# Mutating a minibinder against an archaeal DUF192 protein

The starting design was a 77-residue, three-helix minibinder aimed at a DUF192 domain-containing protein from Archaea.

Target: MLIAALALVGAIPLSERLGGDDGGSGAHEARVTFDLPSGDLRIYCDIADDDFERTKGLMGRSELGDDEGMLFVYGEPRPVTMWMKDTSIPLDIVFISEDMKVIRVYEAPPGTGKPDNELELYPSGQPCLYVVEMNMGLADEHGIGPGTHVEIRT

Starting binder: RYITVPELALYLIEKAIKKLENGEEISDEEFEKLEKATKKFVKKIEKNKDDENDEEFKRQIEEFKELLKKFIKLLAQ

All structures and binding effects described here were computed, not measured.

The binder's N-terminal loop made backbone hydrogen bonds with target Arg54, Thr81 and Trp83. Its first helix lay against target Trp83 and the stretch from Asp116 to Leu121, while the other two met the target's hydrophobic N-terminal segment. Each round mutated the current lead, meaning the best binder so far.

## Round 1: glutamate 7 and tyrosine 11 to tryptophan

Both first-helix residues touched target Trp83. Tyr11 also met target Asp116, Asn117 and Leu121 and hydrogen-bonded to the Leu119 backbone. The variant ranked far worse and was dropped. It could not be placed reliably, perhaps because two bulky indoles crowded this surface.

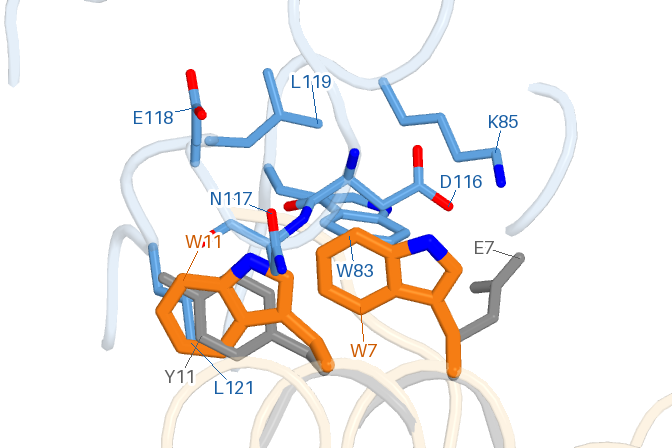
Glutamate 7 and tyrosine 11 to tryptophan, overlaid on the earlier pose near target Trp83 and Asn117, with old side chains gray, new ones orange and target residues blue. Each close-up shows one of several predicted models, with close polar atoms joined by dashes; the description keeps to bonds found in a majority of the models.

## Round 2: glutamate 55 to serine

Glu55, in the third helix, had no lasting contact with the target. Its replacement was predicted to be harmless, and the lead stood. Serine found no partner either, although the pose shifted and some packing on target Met1 and Leu8 disappeared.

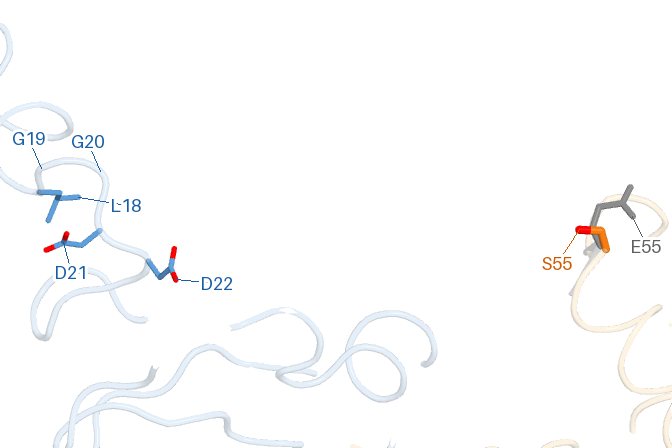
Glutamate 55 to serine, with target Leu18 through Asp22.

## Round 3: leucine 8 to methionine, valine 42 to isoleucine

Binder Leu8 grazed target Leu121, while Val42, in the second helix, rested on the target's Leu8. The pair came out ahead in the prediction and became the current lead. Met8 packed against target Thr81 and Leu121, whereas Ile42 only brushed target Leu8, and other contacts with that helix were lost. Methionine's longer, flexible chain plausibly filled the site better, though neither mutation was tested alone.

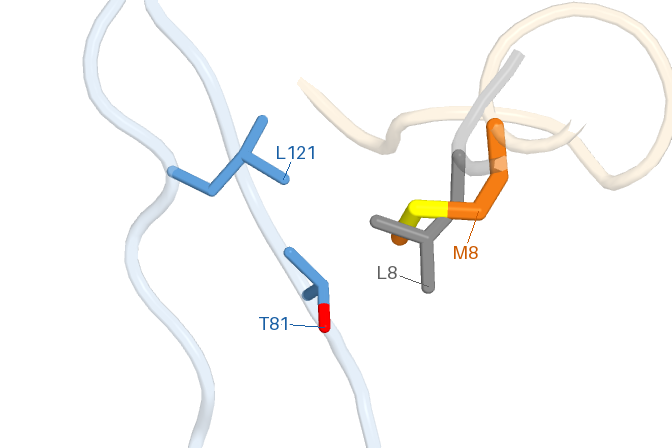
Leucine 8 to methionine, with target Thr81 and Leu121.

## Round 4: arginine 1 to glutamine, tyrosine 11 to arginine

Arg1 lay against target Thr55, Lys56, Met59, Trp83 and Lys85, and Tyr11 spanned target Trp83 and Leu121. The calculation strongly disfavored the variant, which was discarded. No dependable pose emerged. Trading a well-packed ring for a charge may have hurt, but the mutations' effects could not be separated.

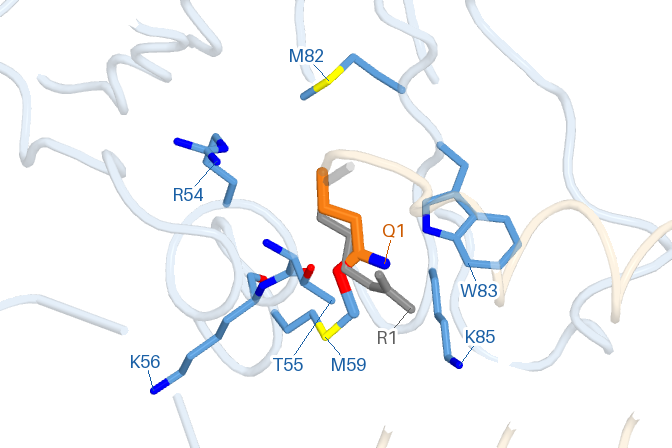
Arginine 1 to glutamine, with target Thr55, Met59, Trp83 and Lys85.

## Round 5: phenylalanine 31 to tryptophan, glutamate 35 to threonine

In the second helix, Phe31 skimmed target Met1, and Glu35 no longer had a stable partner. The ranking hardly moved, so the lead stayed. Neither new residue engaged the target, suggesting that little was at stake here.

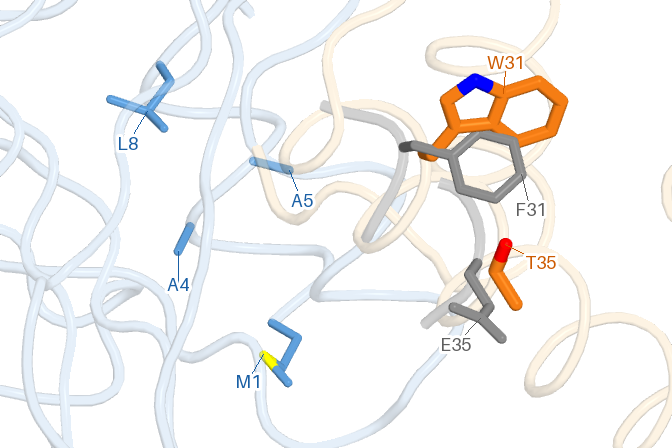
Phenylalanine 31 to tryptophan and glutamate 35 to threonine, with target Met1, Ala4, Ala5 and Leu8.

## Round 6: methionine 8 to glutamine

Met8 sat against target Thr81 and Leu121. This mutation was predicted to be harmful, and methionine was retained. Glutamine held neither contact. Since the side chains are similar in length, the patch probably favored methionine's nonpolar character.

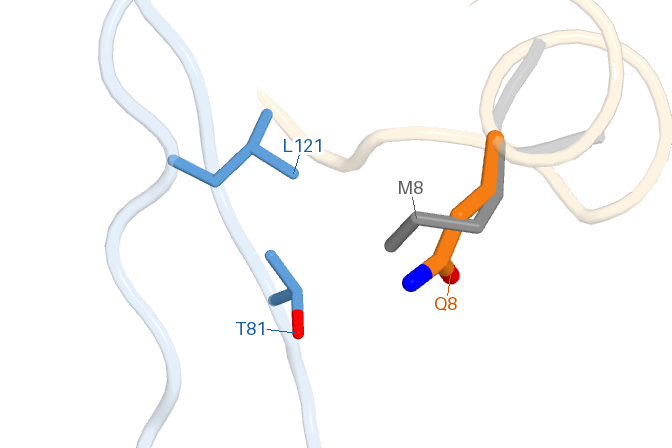
Methionine 8 to glutamine, with target Thr81 and Leu121.

## Round 7: lysine 39 to serine, leucine 68 to phenylalanine

Lys39 made no persistent contact, while Leu68, in the third helix, touched target Leu8 and Val9. The variant ranked about level and was not kept. Neither replacement held on to the target, so that leucine's packing seemed dispensable.

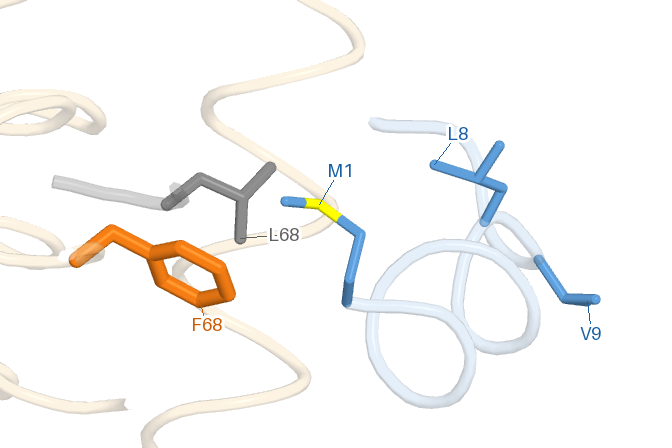
Leucine 68 to phenylalanine, with target Met1, Leu8 and Val9.

## Round 8: arginine 1 to lysine, threonine 38 to valine

Arg1 hydrogen-bonded to the target's Thr55 backbone and, through its own backbone, to target Trp83 and Glu133. Thr38 leaned on target Leu8. The pair came out behind in the prediction and was dropped. Lysine preserved those bonds and arginine's packing, but Val38 lost its contact as the pose shifted. That loss may have contributed, although position 38 was never changed alone.

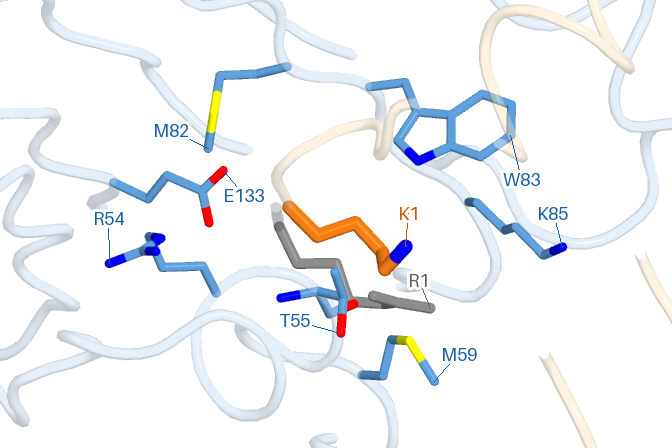
Arginine 1 to lysine, with target Thr55, Trp83 and Glu133.

## Round 9: glutamate 14 to glutamine

Glu14, in the first helix, rested against target Asn117. Removing its charge was predicted to be harmless, leaving the lead unchanged. Glutamine made the same contact, which apparently needed no charge.

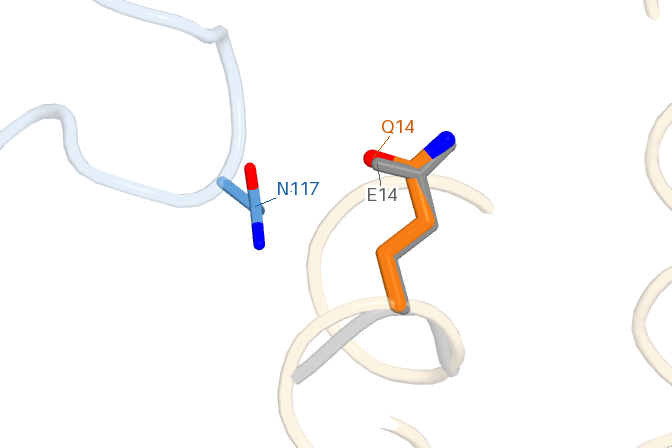
Glutamate 14 to glutamine, with target Asn117.

## Round 10: threonine 4 to serine, lysine 15 to arginine

Thr4, in the opening loop, touched target Thr55, while Lys15 met target Asn117 and hydrogen-bonded to its backbone. The calculation favored the pair, making it the current lead. Arg15 kept lysine's contacts, and Ser4 only brushed Thr55. In the shifted pose, binder Lys44 gained a salt bridge with target Asp51, which may explain more than either local change.

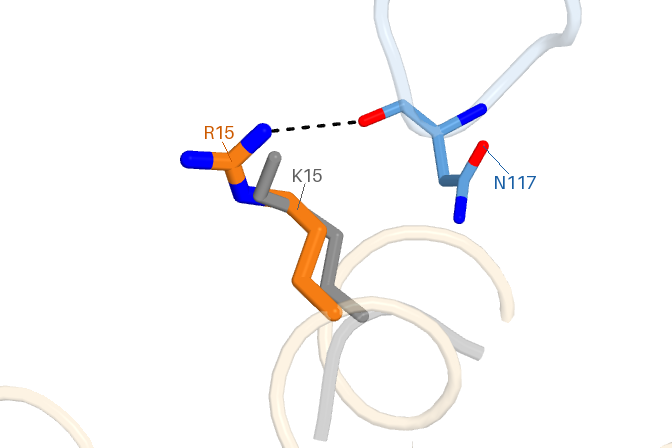
Lysine 15 to arginine, with target Asn117.

## Round 11: isoleucine 3 to phenylalanine, phenylalanine 31 to methionine

Ile3 packed against target Thr81 and Trp83 and shared a backbone hydrogen bond with the former. Phe31 touched target Met1. The variant fell far behind in the prediction and was rejected. Its placement was uncertain. Because position 31 had tolerated a change before, an oversized ring at position 3 was the likelier cause.

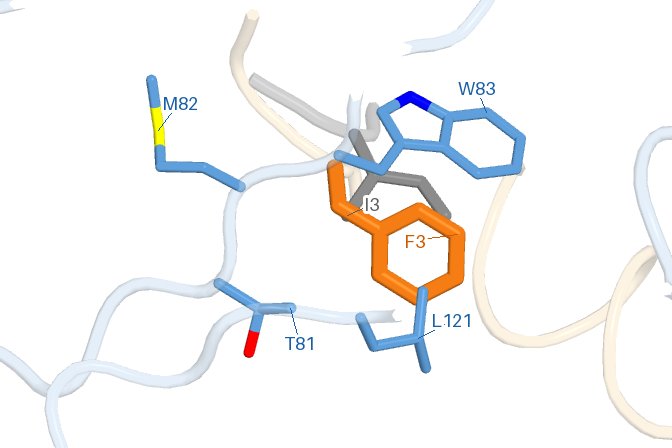
Isoleucine 3 to phenylalanine, with target Thr81 and Trp83.

## Round 12: glutamate 7 to lysine, aspartate 50 to alanine

Glu7 lay on target Trp83, whereas Asp50, in a loop, had no regular partner. Together the mutations were predicted to be very harmful and were not kept. No trustworthy pose remained. Repulsion between the new lysine and target Lys85 was one possibility, and a disturbed binder loop another.

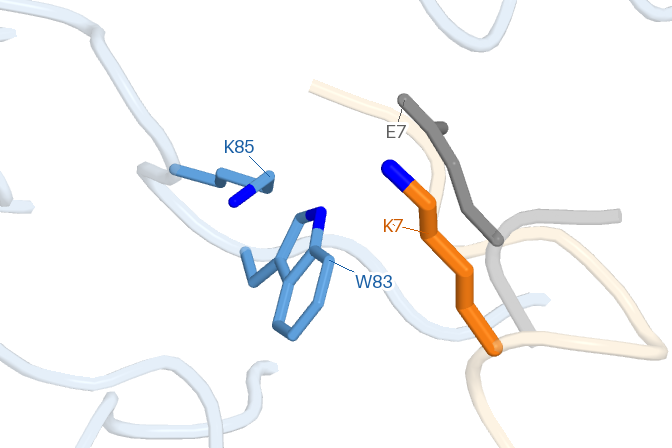
Glutamate 7 to lysine, with target Trp83 and Lys85.

## Round 13: arginine 1 to glutamate

Arg1 packed widely but sat near the like charge of target Lys85. The reversal ranked about the same, and arginine stayed. Glu1 kept the backbone bonds to target Trp83 and Glu133, while its side chain hydrogen-bonded to target Thr87 and the Leu58 backbone. Binder Glu7 gained a salt bridge with target Lys85. These gains may have offset the lost arginine contacts and the new proximity of like charges at target Glu133.

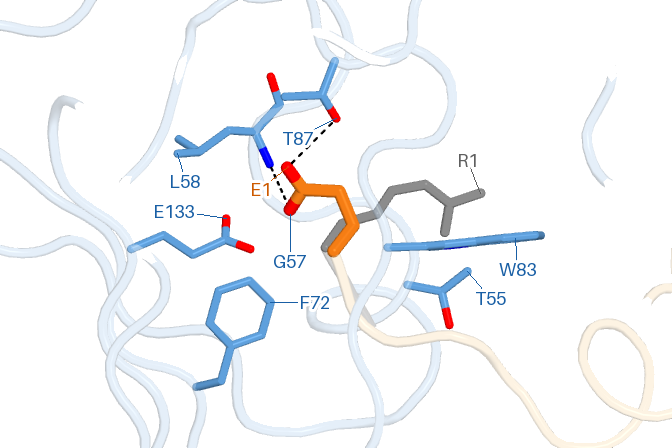
Arginine 1 to glutamate, with target Leu58, Trp83, Thr87 and Glu133.

## Round 14: isoleucine 42 to leucine, leucine 68 to valine

Ile42 grazed target Leu8, and Leu68 had no firm contact in this lead. The calculation showed no real preference, so the lead held. Leu42 reached target Ala11, and Val68 met target Leu8 and Val9. This hydrophobic surface seemed to accept alternative packing without rewarding it.

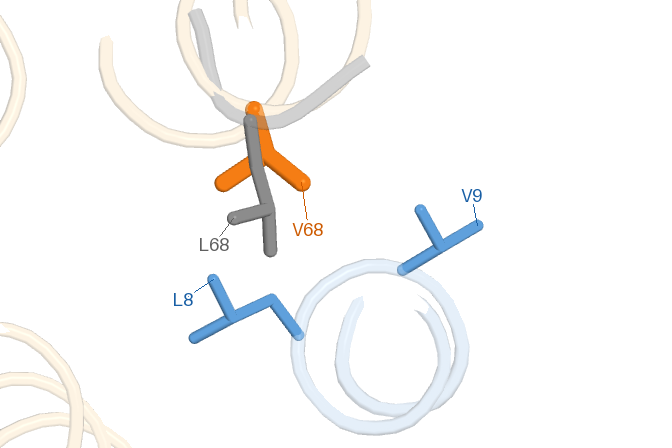
Leucine 68 to valine, with target Leu8 and Val9.

## Round 15: tyrosine 2 to glutamate

Tyr2 lay among target Arg54, Tyr74, Val80 and Met82, with a backbone hydrogen bond to Arg54. The mutant ranked far better and became the current lead. Glutamate preserved those contacts, adding salt bridges with target Arg54 and Arg78 and a hydrogen bond to target Tyr74. Its carboxylate probably complemented this positive site as neutral tyrosine could not.

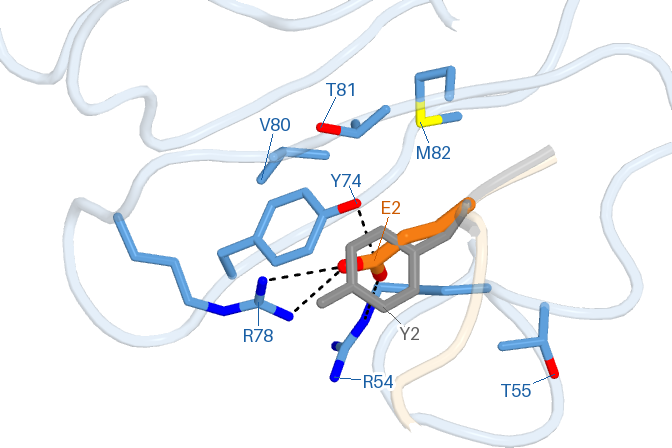
Tyrosine 2 to glutamate, with target Arg54, Tyr74 and Arg78.

## Round 16: aspartate 51 to histidine, phenylalanine 57 to glutamine

The binder's Asp51, in a loop, skimmed target Gly20, and Phe57 rested on target Leu18. The pair was predicted to be harmless but was not adopted. His51 met target Gly19, and Gln57 still touched Leu18, suggesting that this contact required no ring.

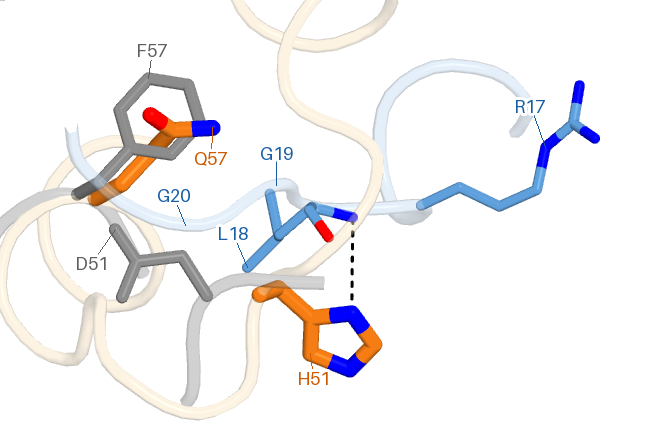
Aspartate 51 to histidine and phenylalanine 57 to glutamine, with the old binder overlaid on the new pose near target Leu18, Gly19 and Gly20.

## Round 17: glutamate 14 to glutamine, lysine 18 to serine

Both first-helix residues touched target Asn117. The prediction came out roughly even, and the lead remained. Gln14 kept its contact while the shorter Ser18 scarcely reached, so lysine's packing probably added little.

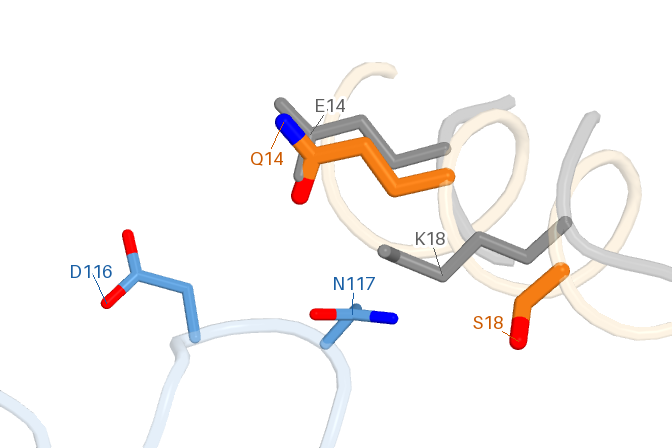
Glutamate 14 to glutamine and lysine 18 to serine, with target Asp116 and Asn117.

## Round 18: arginine 1 to glutamate, glutamate 2 to lysine

Arg1 still lay against target Thr55 and Trp83, and Glu2 bridged target Arg54 and Arg78. The double reversal was heavily disfavored by the calculation and discarded. It yielded no reliable pose. Since glutamate at position 1 had been tolerated earlier, the likely problem was Lys2 facing the target's arginines.

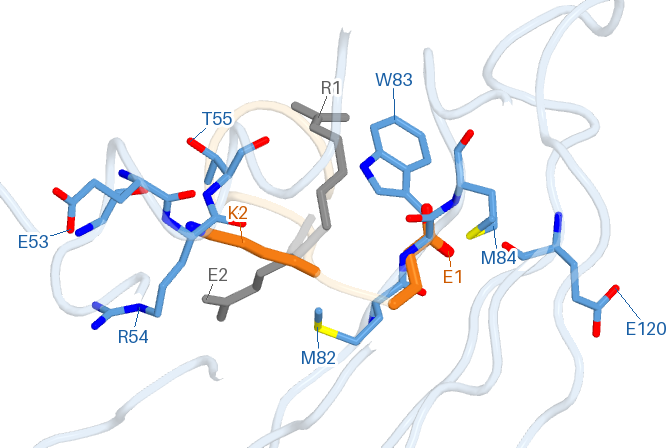
Arginine 1 to glutamate and glutamate 2 to lysine, overlaid on the earlier pose near target Arg54, Thr55 and Trp83.

## The final design

The best design was the lead from round 15: REISVPEMALYLIERAIKKLENGEEISDEEFEKLEKATKKFIKKIEKNKDDENDEEFKRQIEEFKELLKKFIKLLAQ

It carried tyrosine 2 to glutamate, threonine 4 to serine, leucine 8 to methionine, lysine 15 to arginine and valine 42 to isoleucine. It ranked far better than the start, and its interface was predicted with confidence.

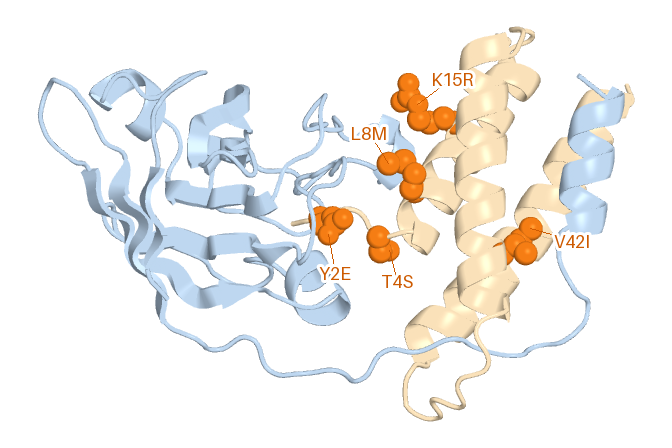
The final complex, with the target pale blue, the binder pale orange and side chains that differ from the start as orange spheres.

## What this target wants from a binder

The predictions favored an N-terminal loop hydrogen-bonded to the target's backbone, with glutamate at position 2 facing target Arg54, Arg78 and Tyr74. Position 1 accepted arginine or glutamate. Around target Thr81, Trp83 and Leu121, the preferred designs kept binder Ile3, Glu7 and Tyr11, with a flexible, nonpolar methionine at position 8. Ser4 and Arg15 were favored as a pair. Polar side chains suited target Asn117, and the largely hydrophobic packing on the target's N-terminal helix tolerated several substitutions.

The calculations argued against polar glutamine at position 8. On the less certain evidence of paired mutations, they also disfavored positive charge at positions 2, 7 and 11, bulkier aromatics at 3, 7 and 11, and lysine 1 combined with valine 38.